Interviewer: The target is a DUF177 domain-containing protein from Eubacteriales: MTGCIELIEIDVSRLKNNSGEIKKLNIAVDMPPVLSEVEKIEFDGPVKLDLVLTNVNNTIVVEGDISAKLRLACGNCLDSFTFPVQAEFSETYYNEGREGIEPGEFYTPYNGDKLDLTPEVIKSIFVALPMRVVCRQDCKGLCPTCGRNRNRENCDCAPETIDPRLEMLKKLLPKD

The starting nanobody, numbered sequentially along its chain, is: EVQLVESGGGLVQAGGSLRLSCVASGIKLDNSLLAWYRQPPGNERDWVATIFSSLINYADSVKGRFTVSRDNAKNTLYLQMNSLEPEDTATYYCWDFEYAIWGQGTLVTVSS

Predicted complex (target, then binder):
């Protein structure tokens, strides 16, 4: 659970104590694979962050852009491919050590002199993803009969002809 | 115990509007990665929108007509649906990616 060795931690000891101060970051971070209930997400190269941190009324406002490349399976042909993602980042952090009550919408707690951006970076990348991605616009997909990848191979399979008796059977099966 | 409860569905004529609610318990929505999905009768669930913090992404079929918002004081996620069409008829669900849970759904029927 706590075995993640790739954290996006920023030292904010000076920033948090100086109202109106700005800190600019342009960094690249290697991220471990992220496993969701539905699919495993792997990063192809570092995640690049171009962020501005601003101390506003004893909060830290972090805004900017995230660039990442993901290794995904194509929704049509299932081949692994690299999908570039550009995501916005916009979060406001408050220090729990000063007050226990959140004063505003979208405030995320932090403690001490380090600000961990990792959970919010990951979630910002996920919100930027379409729910289905394809390797290219003209992807031909898989042959429904033999399973061959039509982008790389030709097959002699005829278009599938549905036997009327099989269509009746399909109507009798559960639709899960 | 984490729960999501959808409400606000009903029967509406084409061109009408509805506002759906998803009330959460056991989690705080203000830093959650959440989505709206819908399941038309006899079809699979389709993605509608994803929200995290101030960031929202919509399916092309609903852009400009549907708006996601939230009220953190009420721990509630909203889906405002305008210019409804018969094709929007479905059971609508909210989804939390982190806990991998669905609500029970709320039925929206759009008559022509």

Designer: The structures and the effect of each substitution are computed predictions, not measurements.

Interviewer: S53D with A100L in the nanobody: good idea or bad idea for binding?

Designer: Bad idea; predicted binding drops sharply. S53 in CDR2 hydrogen-bonds to target E91, and A100 in CDR3 rests against target E37. The variant has no reliable placement. Aspartate may repel E91, but the two substitutions cannot be judged separately.

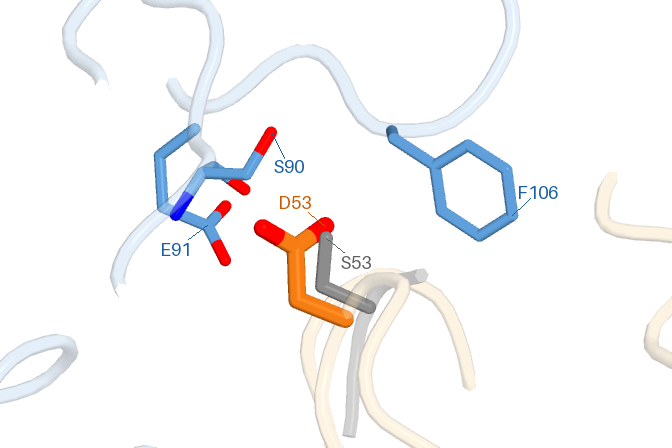
S53D overlaid on the earlier pose near target S90, E91 and F106, with the old side chain gray, the new one orange and target residues blue. In every panel, a dashed line is a polar contact in that particular model; the description keeps to bonds found in a majority of the models.

Interviewer: Characterise the effect of F52L with S53R on the starting design.

Designer: Unfavourable: modelled binding suffers greatly. F52 in CDR2 lies against target E91 and the helix residues E120, K123, S124 and V127. Leucine may cover that patch poorly, though the new pose is uncertain and arginine could share the blame.

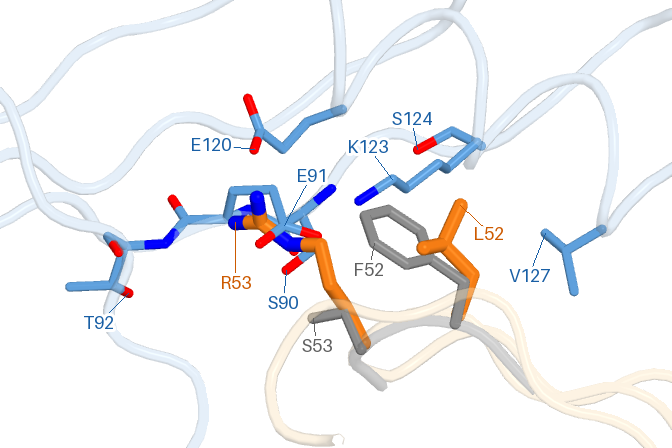
F52L and S53R overlaid on the earlier pose near target E91, K123 and V127.

Interviewer: Does S53K alone improve affinity?

Designer: Yes, predicted affinity improves greatly. Where serine offers one hydrogen bond, lysine forms a salt bridge with target E91, lies against F106, and hydrogen-bonds to T108 and the F106 backbone. Its reach and positive charge seem well suited to this site. This becomes the working design.

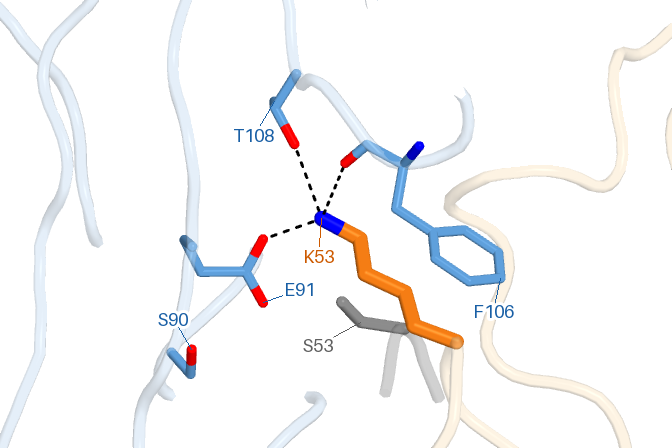
S53K beside target E91, F106 and T108.

Interviewer: Is adding E98D with A100G in CDR3 a good idea?

Designer: Good idea; predicted affinity rises, and both are kept. The shorter aspartate retains the salt bridge to target K123, settles against it and adds a backbone hydrogen bond with target M1. Binder position 100 only grazes target E37 either way, while nearby W95 and F97 gain contact with target S36. The loop may sit better, through either substitution or both.

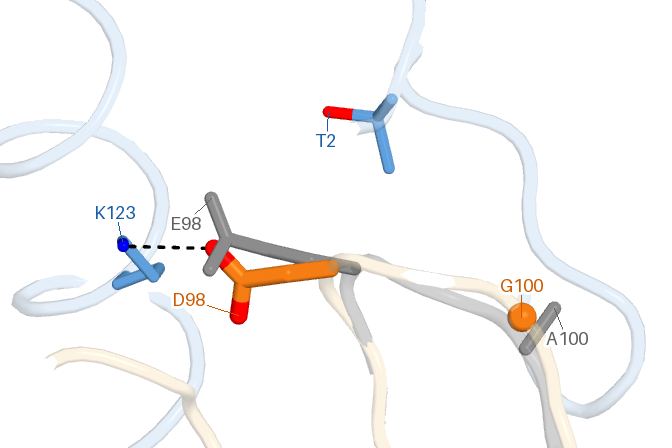
E98D and A100G with target T2 and K123.

Interviewer: What is the effect of K53W?

Designer: Unfavourable: expected binding suffers badly, and no dependable pose emerges. Tryptophan cannot reproduce lysine's salt bridge to target E91, and its rigid bulk probably fits poorly beside F106 and T108.

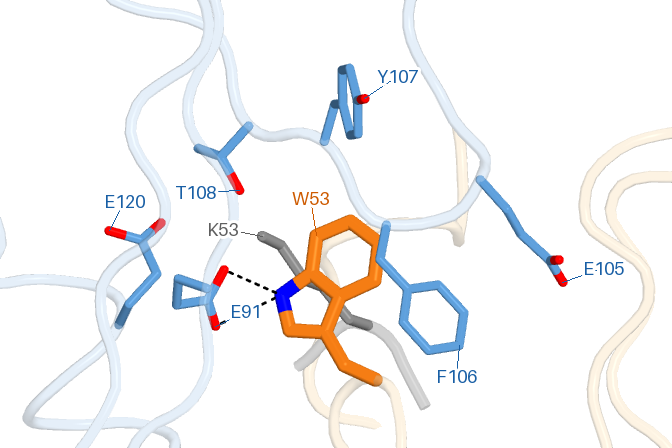
K53W near target E91, F106 and T108.

Interviewer: Tell me whether D98N improves affinity.

Designer: No, predicted affinity drops. Asparagine is about the same size but neutral. It loses the salt bridge, hardly meets target K123 and gives up the backbone bond to target M1. That suggests the negative charge matters, and D98 stays.

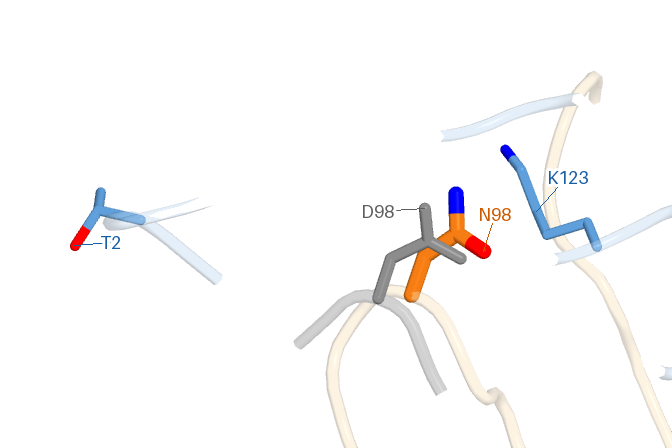
D98N with target T2 and K123.

Interviewer: F52I: good idea or bad?

Designer: Bad idea; computed binding falls steeply, leaving the pose uncertain. Isoleucine is hydrophobic too, but its branched shape probably cannot replace a flat ring spread across the target helix from E120 to V127.

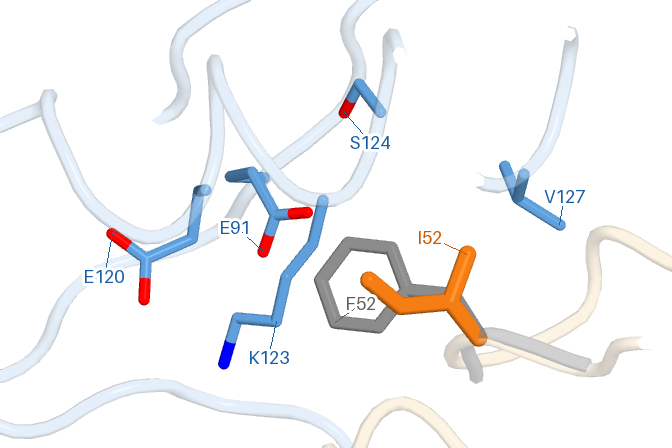
F52I overlaid on the earlier pose near target E91, E120, K123, S124 and V127.

Interviewer: How would you characterise I56G?

Designer: Neutral: predicted binding is essentially unaltered. This CDR2 isoleucine only brushes target V127, and glycine makes no lasting contact, so the side chain seems dispensable. Binder K53 trades its hydrogen bonds to target F106 and T108 for one to the S90 backbone. The working design keeps I56.

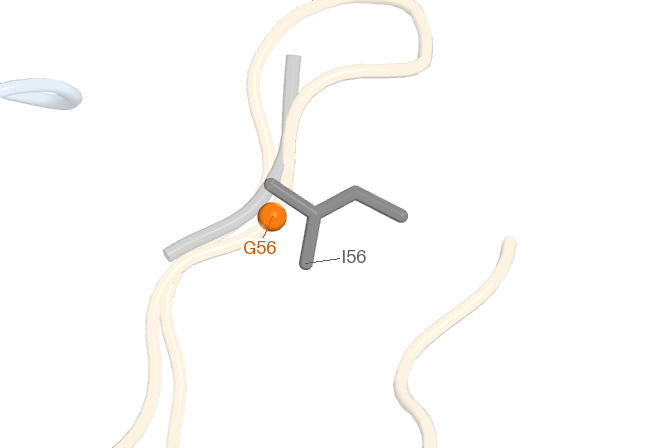
I56G, with no target residue close enough to be drawn.

Interviewer: Does N57L raise affinity?

Designer: No, modelled affinity drops a long way. N57 in CDR2 hydrogen-bonds to the backbone of target V127. Leucine's side chain cannot do so and scarcely reaches that residue. Binder W47 and T50 also lose contact with target P130 and V127, respectively, so the bond may anchor this edge of the interface.

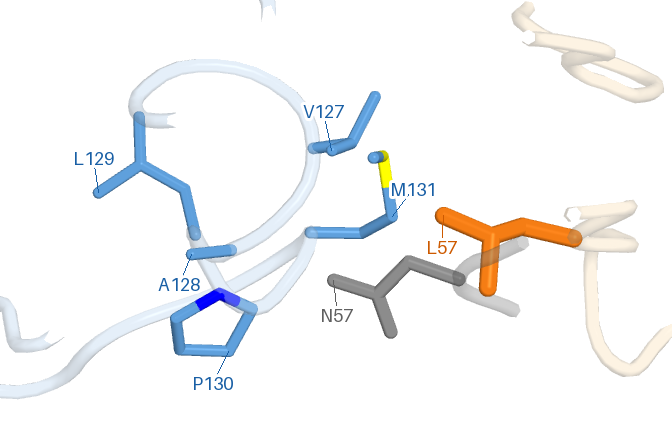
N57L near target V127, A128, P130 and M131.

Interviewer: S54V with L55R in CDR2: good or bad for binding?

Designer: Good; predicted affinity rises, and both join the working design. Valine presses against target F106, which serine only skims. Arginine keeps leucine's contact with target V127 and adds hydrogen bonds to S124 and the E88 backbone. Nonpolar contact and new polar bonds could each help, but this design does not separate them.

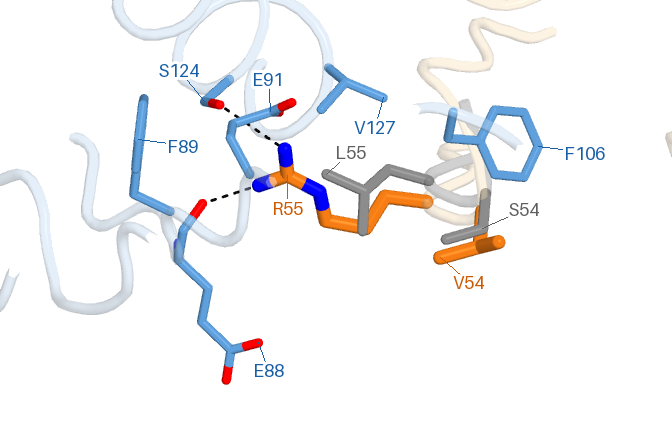
S54V and L55R near target E88, F106, S124 and V127.

Interviewer: Describe the effect of R55S.

Designer: Unfavourable: computed binding suffers heavily. Serine loses the bonds to target E88 and S124, retains little contact with V127, and the pose shifts. It is probably too short to span the gap between the target's strand and helix.

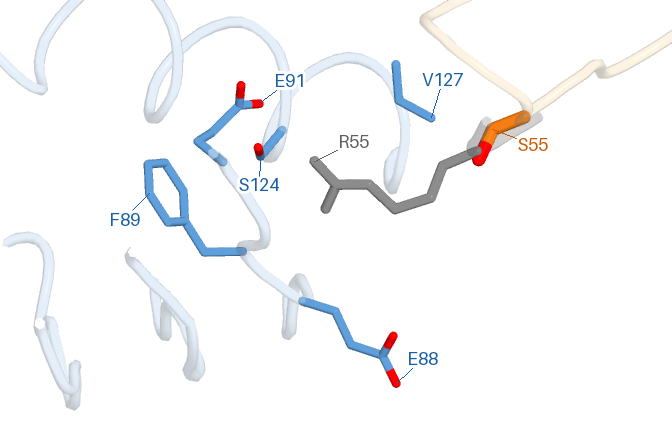
R55S near target E88, S124 and V127.

Interviewer: Does F52L by itself improve the working design?

Designer: No, predicted affinity falls sharply. Leucine still meets target K123 and V127 but gives up E91, E120 and S124, and neighbouring binder residues lose contacts too. Together with the isoleucine result, this points to a need for the broad aromatic ring.

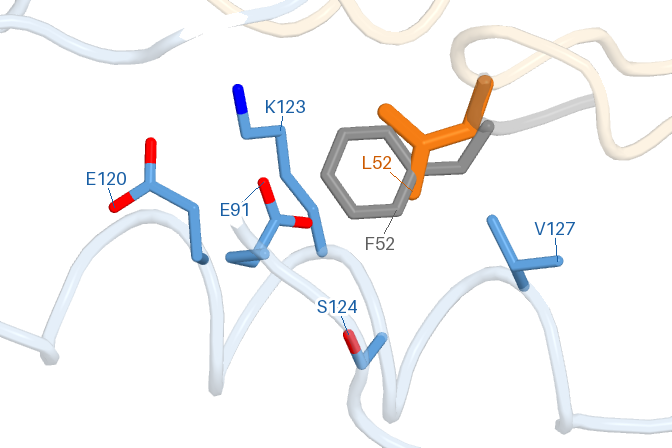
F52L near target E91, E120, K123, S124 and V127.

Interviewer: K53N with R55L: good idea or bad?

Designer: Bad idea; expected binding drops greatly. Asparagine hydrogen-bonds to target E91 and touches F106, but lacks the salt bridge and the bonds to F106 and T108. Leucine touches target E88 and S124 without hydrogen-bonding to them. Removing two positive charges beside an acidic strand is a plausible cause, though each one's share is unknown.

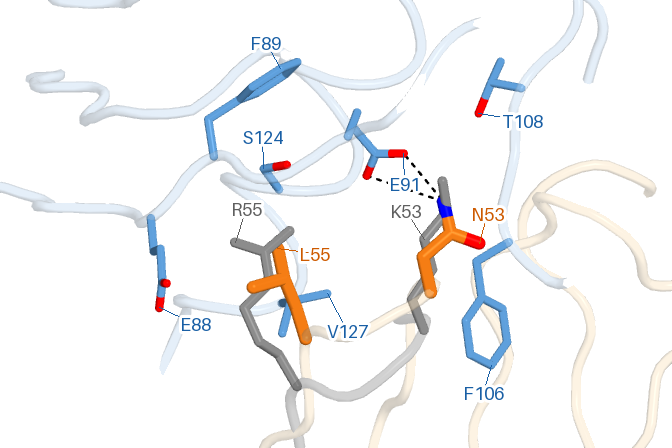
K53N and R55L near target E88, E91, F106, T108 and S124.

Interviewer: Characterise L33F with Y99F.

Designer: Unfavourable: predicted binding suffers severely. L33 in CDR1 sits against target K123 and F126. Phenylalanine keeps both and also reaches V127, while binder T50 loses its contact there. Position 99 in CDR3 has no stable contact before or after. Crowding by the larger ring at 33 is possible, but the contacts do not clearly explain so large a loss.

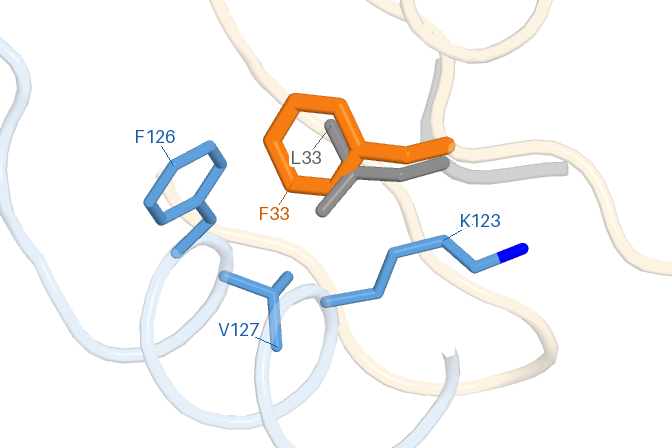
L33F near target K123, F126 and V127.

Interviewer: Do F52Y and Y99L together improve affinity?

Designer: No, modelled affinity is about steady. Tyrosine keeps a ring against target E91, K123 and V127 and adds a hydrogen bond to E91, perhaps offsetting lost contact with E120 and S124. Binder position 99 again makes no lasting contact. Neither substitution is kept.

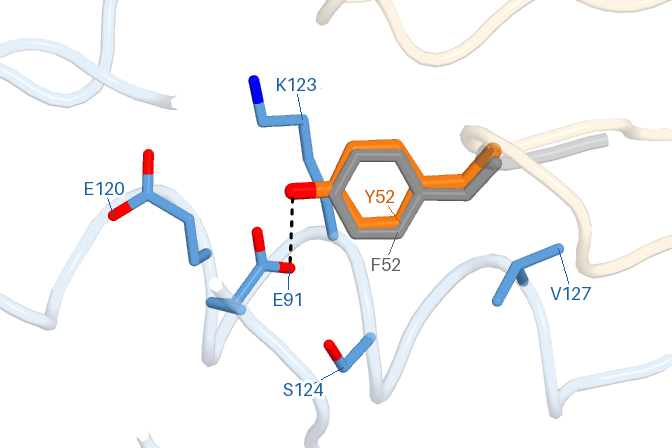
F52Y near target E91, K123 and V127.

Interviewer: Which design comes out best overall?

Designer: The one carrying S53K, S54V, L55R, E98D and A100G. It is predicted to bind far better than the start, with a confidently modelled interface: EVQLVESGGGLVQAGGSLRLSCVASGIKLDNSLLAWYRQPPGNERDWVATIFKVRINYADSVKGRFTVSRDNAKNTLYLQMNSLEPEDTATYYCWDFDYGIWGQGTLVTVSS

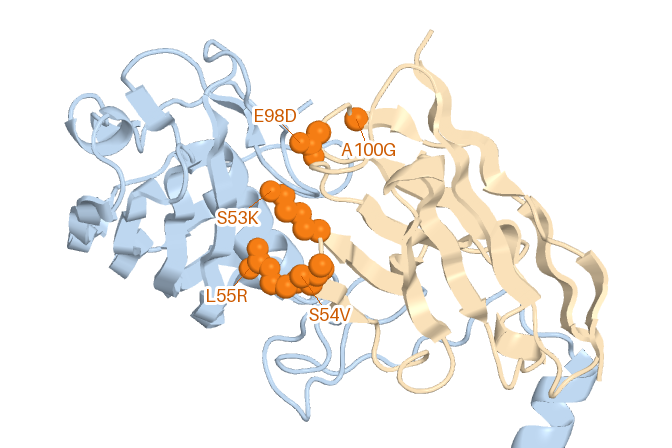
The whole final complex, with the target pale blue, the binder pale orange and side chains that differ from the start as orange spheres.

Interviewer: What does this target want from a binder?

Designer: The predictions favour an interface centred on CDR2. They call for an aromatic ring at 52 against the target helix, lysine at 53 to pair with target E91, and asparagine at 57 to bond to the target's V127 backbone. At 55 they favour arginine, long enough to bond to target E88 and S124, accompanied by valine at 54 against target F106. In CDR3, they prefer an acidic residue at 98 facing target K123. Binder position 56, and probably 99, look more tolerant.

They disfavour aliphatic replacements at 52, tryptophan at 53, serine at 55, leucine at 57 and a neutral amide at 98. Aspartate, asparagine or arginine at 53 and phenylalanine at 33 also look risky, though each appears only alongside another substitution.